A phenylalanine sits on a target helix among leucines and other aromatic side chains, beside a loop dotted with charges. This is our site, on the thioredoxin domain of protein disulfide-isomerase A3 from Pongo abelii.

Here is the target: SRDGKALERFLQDYFDGNLKRYLKSEPIPESNDGPVKVVVAENFDEIVNNENKDVLIEFYAPWCGHCKNLEPKYKELGEKLSKDPNIVIAKMDATANDVPSPYEVRGFPTIYFSPANKKLNPKKYEGGRELSDFISYLQREAT

And here is our starting minibinder, 65 residues in two helices: MSEEEMLRVLKRMIREQNREMYAQLNEARARGASEAEVKRMYEAFIRRNFRSAMRVLHAWVRANQ

Predicted starting complex, target first:
Amino acid sequence: SRDGKALERFLQDYFDGNLKRYLKSEPIPESNDGPVKVVVAENFDEIVNNENKDVLIEFYAPWCGHCKNLEPKYKELGEKLSKDPNIVIAKMDATANDVPSPYEVRGFPTIYFSPANKKLNPKKYEGGRELSDFISYLQREAT
Amino acid sequence: MSEEEMLRVLKRMIREQNREMYAQLNEARARGASEAEVKRMYEAFIRRNFRSAMRVLHAWVRANQ
């Protein structure tokens, strides 16, 4: 409608929601075209809950030694999968961003697989942390 | 401009507003601001950003009358 009432309702609902619930987030990055997508709380739904994509997401902390050891392998994974339009390799600093339900982060790194069309049922990744472990997992689980 | 085009404009504006807001909040944390102070800043940004977005929408409504 041209009287703007639907758009007013959209704005009112959006900003009222943000006032009722403080969301801790890093800024959405200006550029996000690397092999590992950077997720922050504000773009989490867009990237991770995209129904058309299988998403593997690492929740890390900048001070975590195991996360630092994983970083080059995870980047290589992202590079190997960069040409597959149906799989997203992602990471999020869970010390700087609120993590939404049903994801639970109790230690670092924590890795989840969020399957296409099953976004309410992400699976915690319990496999090995070598490139071949991730590839084998994704070959079995990707839809 | 159609309603759908205006919705896209508003969503782009919100994205830019949020990017600037979180940059400022995180800069404040880096300077030692408490979480209580950061939350107060957040709420102030949300209220200001709402007013700014509504101003843009109302200008569009007036232009289509």

Every structure and outcome we discuss is computed rather than measured, so real binding may differ. Each variant carries mutations in the binder and is compared with the incumbent, the best design so far.

## Variant 1: Both helices

We begin with glutamine in place of Leu10, histidine in place of Lys11, phenylalanine in place of Tyr22 and tyrosine in place of Leu57. The result is a large predicted loss. The original leucines cover target Leu7 and Leu11, Lys11 touches target Phe10, and binder Tyr22 hydrogen-bonds to the loop. The variant cannot be placed reliably, so we cannot tell which disturbance matters.

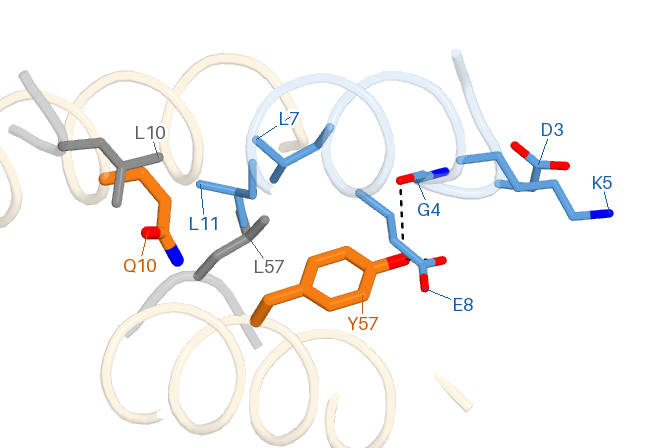
Tyrosine in place of Leu57 and glutamine in place of Leu10 near target Leu7, Glu8 and Leu11, with old side chains gray, new ones orange and target residues blue. Each close-up shows one of several predicted models, with close polar atoms joined by dashes; the discussion ignores those that don't recur across predictions.

## Variant 2: Adding a hydroxyl

With tyrosine in place of Phe50, predicted affinity is essentially unchanged. Either ring reaches from the second helix to target Leu11, Gln12 and Phe15, our opening phenylalanine. The hydroxyl finds no hydrogen-bond partner on the target, and we keep the starting design.

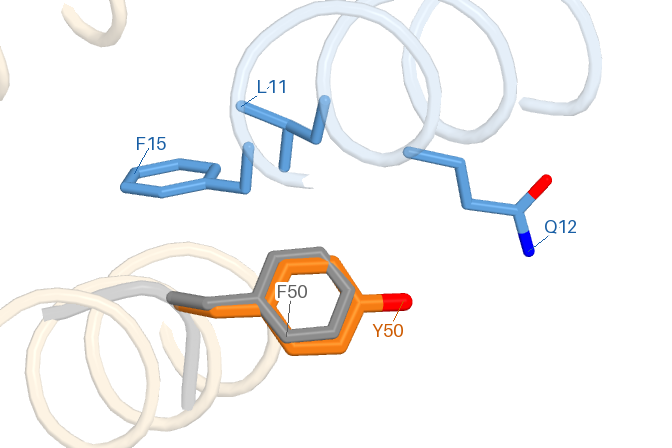
Tyrosine in place of Phe50 beside target Leu11, Gln12 and Phe15.

## Variant 3: Position 19

Histidine in place of Arg19 gives a predicted gain. The arginine, on the first helix, forms a salt bridge with target Glu30. Histidine trades that for hydrogen bonds to Glu30 and the backbone of target Ile28, and also rests on target Pro27. A ring may suit this loop better than a flexible charged chain. His19 carries forward.

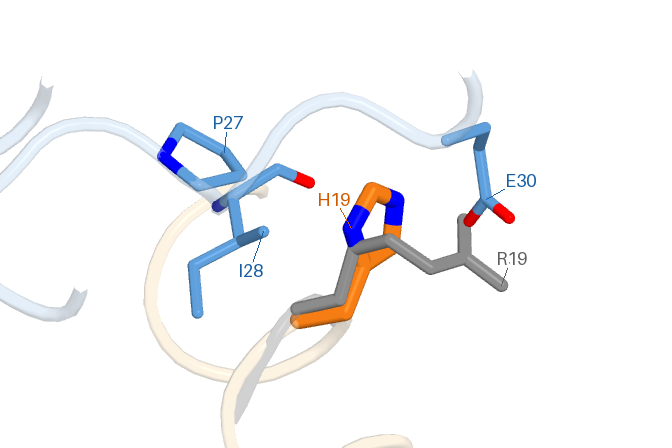
Histidine in place of Arg19 beside target Pro27, Ile28 and Glu30.

## Variant 4: Along the interface

Next come isoleucine in place of Leu7, lysine in place of Tyr42, threonine in place of Met54 and arginine in place of Trp60. Predicted affinity decreases sharply. In the incumbent, Tyr42 lies against target Asn18 and Tyr22, and Met54 against target Glu8 and Leu11. Removing that packing surface could be costly, but there is no dependable complex to inspect.

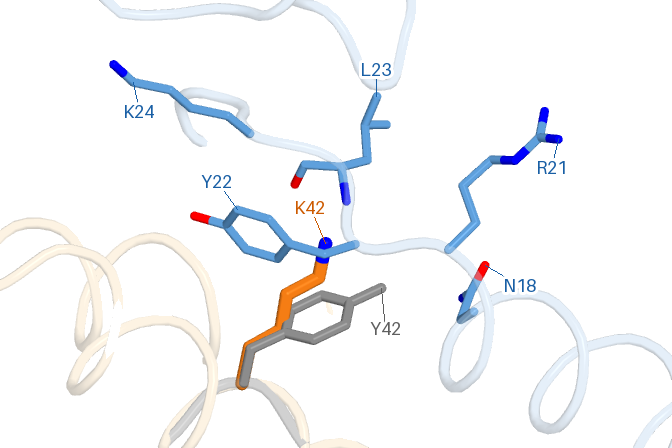
Lysine in place of Tyr42, overlaid on the incumbent's pose near target Asn18 and Tyr22.

## Variant 5: More polar side chains

Now take arginine in place of Ala23, glutamine in place of Ile46, histidine in place of Asn49 and tyrosine in place of Phe50. Predicted affinity increases, and all four join the incumbent.

On the second helix, Gln46 preserves isoleucine's contacts with target Phe15 and Leu19 while its amide adds a hydrogen bond to target Asn18. Positions 49 and 50 keep their partners, and position 23 still only grazes target Pro27. Elsewhere, binder Lys39 meets target Tyr22, and binder Ala53 leaves target Phe15. The new hydrogen bond is a plausible contributor, but it is not tested alone.

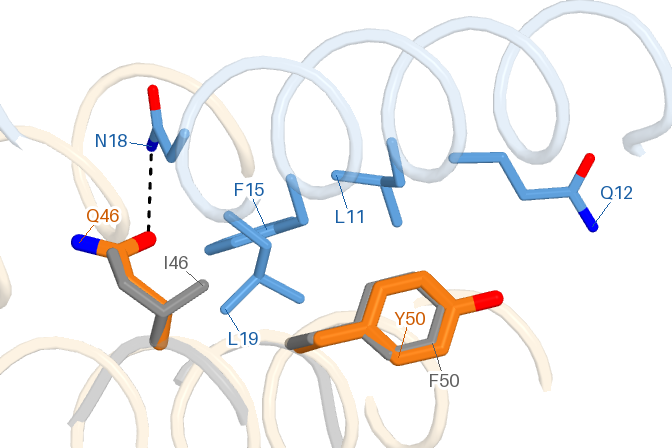
Glutamine in place of Ile46 and tyrosine in place of Phe50 near target Leu11, Phe15, Asn18 and Leu19.

## Variant 6: Size and shape

Alanine in place of Leu10, methionine in place of Gln17, proline in place of Ala53 and tyrosine in place of His58 bring a large predicted loss. Binder Leu10 and Ala53 both touch target Leu11, while the other two positions are peripheral. Alanine may leave a gap, and proline may distort the second helix, though no trustworthy arrangement emerges to confirm either.

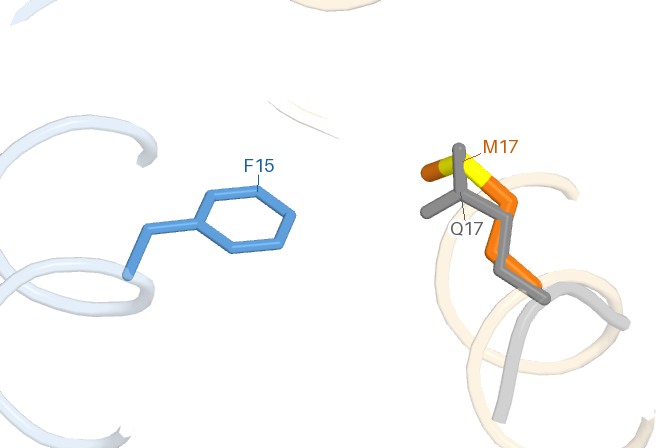
Methionine in place of Gln17, superimposed on the incumbent's pose near target Phe15.

## Variant 7: Redistributing rings

We try tyrosine in place of Met6, histidine in place of Tyr22, and isoleucine in place of both Tyr42 and Trp60. Predicted affinity decreases steeply. Both original tyrosines hydrogen-bond to the target backbone, while Met6 and Trp60 touch target Leu7. With the binder's position now uncertain, the cause stays unresolved.

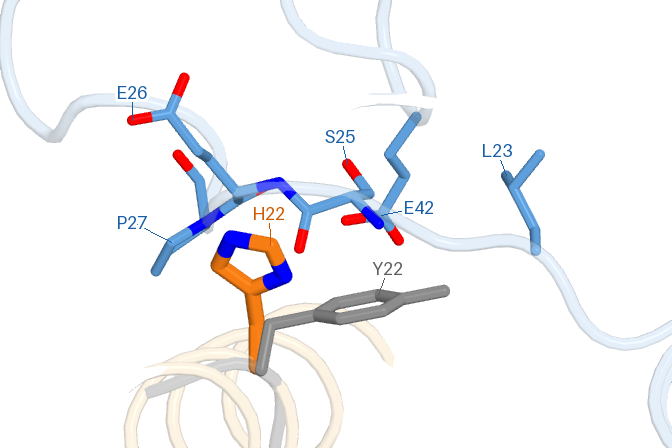
Histidine in place of Tyr22, overlaid on the incumbent's pose near target Leu23, Pro27 and Glu42.

## Variant 8: An acid at position 22

Aspartate in place of Tyr22 produces a large predicted loss. This first-helix tyrosine hydrogen-bonds to the backbone of target Leu23 and lies against target Ser25, Glu26, Pro27 and Glu42. Aspartate makes no lasting contact. Binder Asn18 also loses target Glu42, and His19 loses target Pro27, although Lys39 gains a salt bridge to target Asp98. The tyrosine seems to hold its neighbours in position.

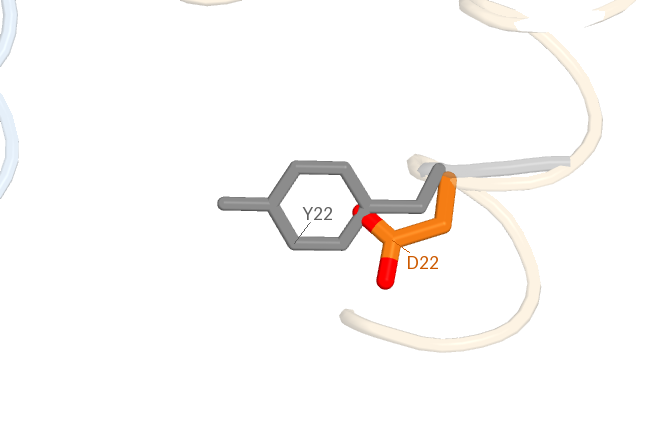
Aspartate in place of Tyr22, with the incumbent overlaid on the new pose and no target residue near enough to draw.

## Variant 9: Position 29

Put tyrosine in place of Arg29, and predicted affinity increases. From the first helix, either side chain hydrogen-bonds to target Tyr22 and touches target Lys24. Arginine, however, brings a positive charge close to that lysine, so the neutral ring probably relieves repulsion while preserving the contacts. We keep Tyr29.

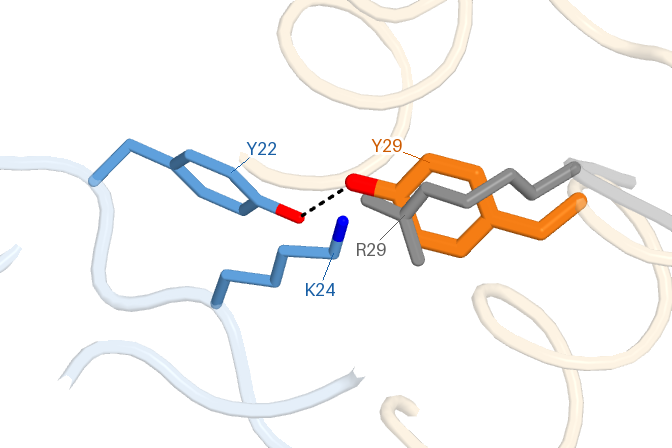
Tyrosine in place of Arg29 beside target Tyr22 and Lys24.

## Variant 10: Position 57

For glutamate in place of Leu57, the predicted loss is large. The leucine nestles against target Leu7, Glu8 and Leu11, whereas the variant has no convincing placement. A carboxylate here would likely pay twice, shedding water among leucines and approaching another negative charge.

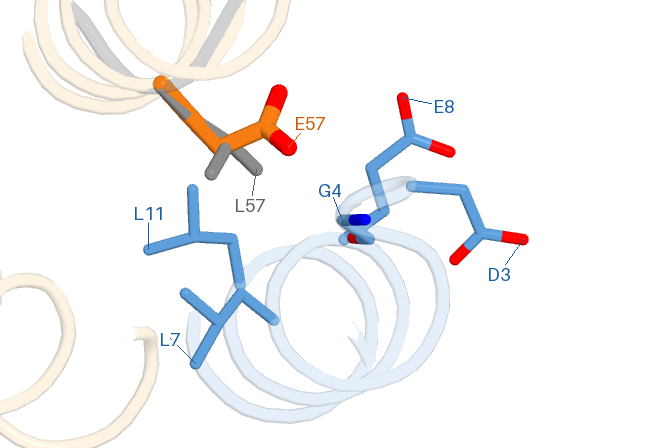
Glutamate in place of Leu57, laid over the incumbent's pose near target Leu7, Glu8 and Leu11.

## Variant 11: Branching and charge

Consider leucine in place of Ile14, arginine in place of both Glu35 and Lys39, and glutamate in place of Ala53. Predicted affinity decreases greatly. Positions 14 and 39 keep their aromatic partners, while position 35 swaps a salt bridge with target Lys24 for one with target Asp98. Glu53 sets a charge against target Leu11 and Phe15, and binder Tyr22 loses its hydrogen bond to the loop. Either could hurt, but we cannot separate the effects.

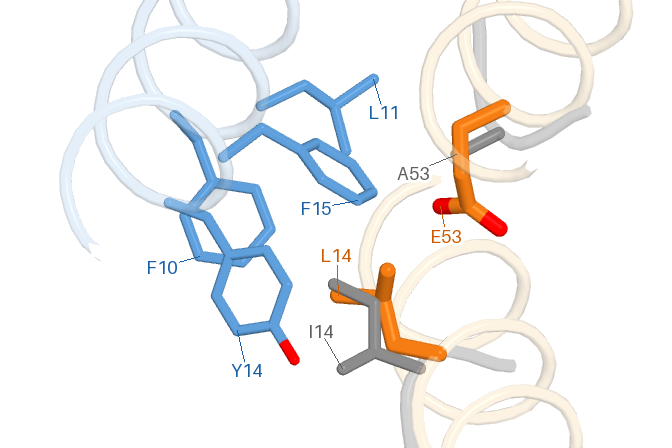
Leucine in place of Ile14 and glutamate in place of Ala53 near target Phe10, Leu11, Tyr14 and Phe15.

## Variant 12: An amide at position 22

Glutamine in place of Tyr22 gives a large predicted loss. The tyrosine's contacts vanish, and binder Asn18 and His19 each lose a hydrogen bond. Since neutral glutamine fares poorly, as aspartate does, the missing phenolic ring is a likelier explanation than charge.

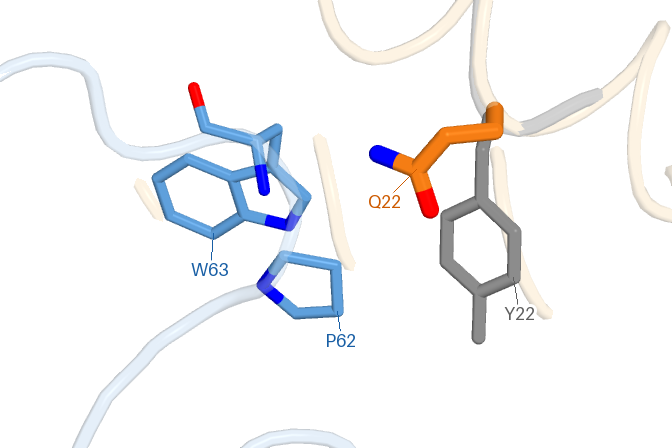
Glutamine in place of Tyr22 near target Pro62 and Trp63, with the incumbent overlaid on the new pose.

## Variant 13: Arginines and a phenylalanine

Here we have arginine in place of each of His19, Tyr29 and His58, and phenylalanine in place of Tyr50. Predicted affinity decreases sharply. Arg19 hydrogen-bonds to the backbone of target Ile28 but misses Pro27, and Arg29 again sits close to target Lys24. Phe50 keeps the same partners, and Arg58 has no stable one. Undoing two earlier predicted gains probably contributes.

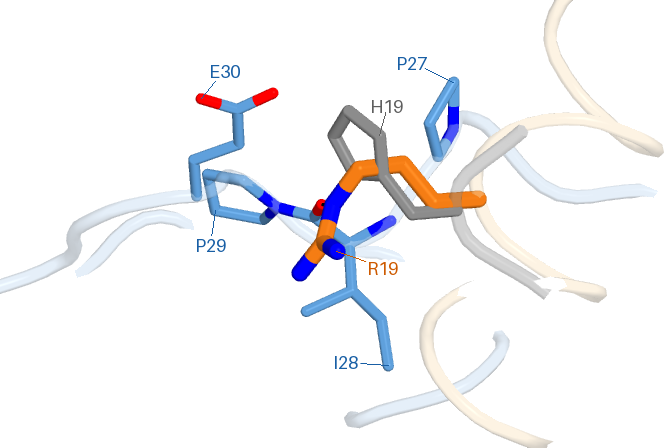
Arginine in place of His19 beside target Pro27, Ile28, Pro29 and Glu30.

## Variant 14: A larger ring

Tryptophan in place of His19 leaves predicted affinity about level. It still covers target Pro27 and Glu30, but without the hydrogen bond to target Ile28. Taken with the arginine results, this suggests that a ring against the proline matters more than that bond. His19 stays.

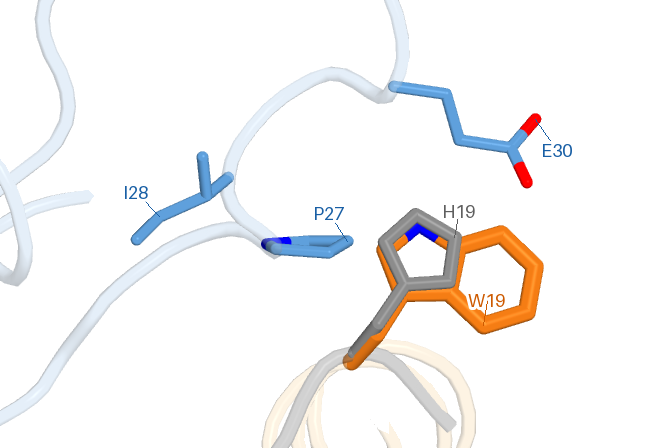
Tryptophan in place of His19 beside target Pro27, Ile28 and Glu30.

## Variant 15: Position 6

With tryptophan in place of Met6, we see a predicted loss. Methionine, early in the first helix, fits against target Leu7, which tryptophan only brushes. Binder Glu3 also loses target Ser1 and Leu7, although Ala53 regains target Phe15. The rigid ring may fit this end of the site less readily.

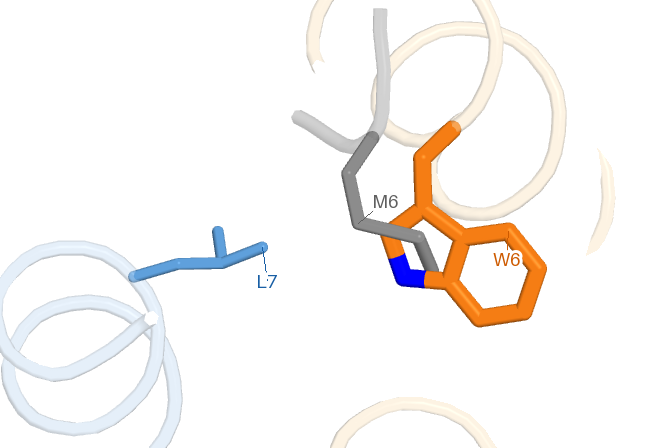
Tryptophan in place of Met6 beside target Leu7.

## Variant 16: Scattered positions

We combine lysine in place of Tyr22, asparagine in place of Arg47, isoleucine in place of His49 and glutamine in place of Trp60. A large predicted loss follows, with no reliable complex. Removing binder Tyr22 could be enough, but the incumbent also uses Arg47 against target Leu19 and His49 against target Phe15.

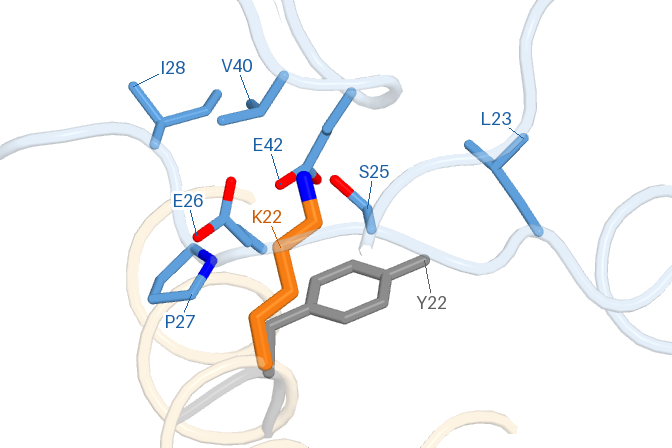
Lysine in place of Tyr22, superimposed on the incumbent's pose near target Leu23, Pro27 and Glu42.

## Variant 17: Asparagines and tyrosines

Take aspartate in place of Asn26, methionine in place of Tyr42, and histidine in place of both Tyr50 and Asn64. Predicted affinity decreases steeply. In the incumbent, Asn26 and Tyr42 hydrogen-bond to the backbone at target Ser25 and Asn18 respectively, Tyr50 covers the target helix, and Asn64 has no lasting contact. The variant's docking is too uncertain to assign a cause.

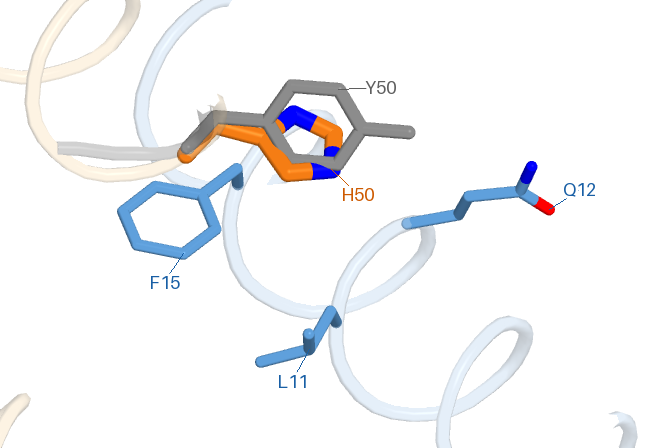
Histidine in place of Tyr50, overlaid on the incumbent's pose near target Leu11, Gln12 and Phe15.

## Variant 18: Position 47

Lysine in place of Arg47 makes no appreciable difference to predicted affinity. Both lean on target Leu19, presumably through their hydrocarbon stems. Binder His19 loses its hydrogen bond to target Ile28, again with little apparent cost. The incumbent stands.

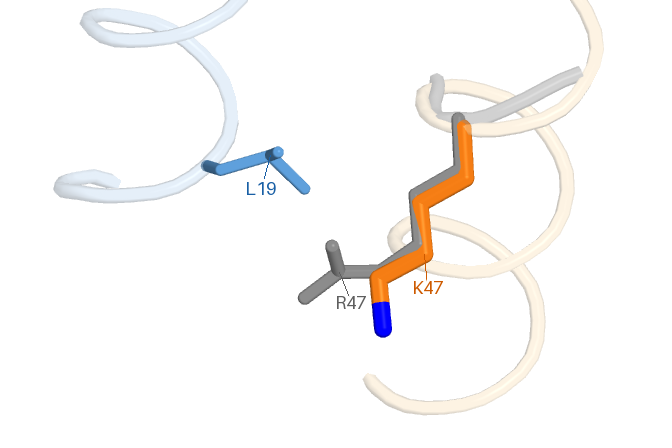
Lysine in place of Arg47 beside target Leu19.

## What this target wants

Our best design overall is: MSEEEMLRVLKRMIREQNHEMYRQLNEAYARGASEAEVKRMYEAFQRRHYRSAMRVLHAWVRANQ

It carries His19, Arg23, Tyr29, Gln46, His49 and Tyr50, which together give a large predicted gain over the start and a confidently modelled interface.

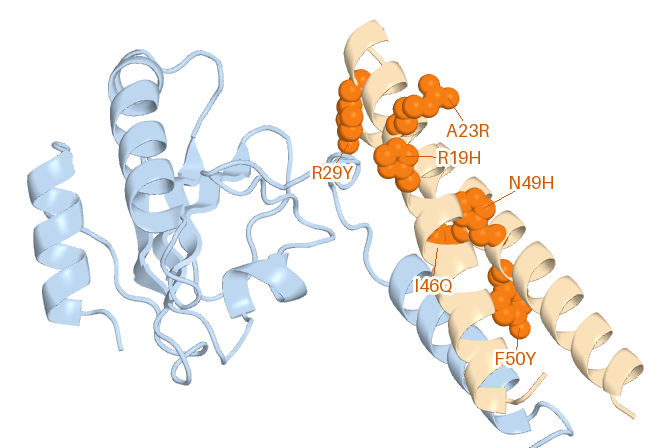
The final complex, with the target pale blue, the binder pale orange and side chains that differ from the start as orange spheres.

Against the target's Leu7, Phe10, Leu11 and Phe15, the predictions favor a hydrophobic face, supplied here by binder Met6, Leu7, Leu10, Ile14, Ala53, Met54 and Leu57, with phenylalanine or tyrosine at 50. Avoid an acid at 57 and tryptophan at 6. At the rim, binder Tyr42 and Gln46 combine packing with hydrogen bonds, though neither is tested alone, and position 47 accepts arginine or lysine.

Along the target's loop, the predictions favor rings on the binder: histidine or tryptophan at 19, and tyrosine rather than a positive charge at 29. Above all, they favor keeping binder Tyr22, for which neither aspartate nor glutamine can substitute.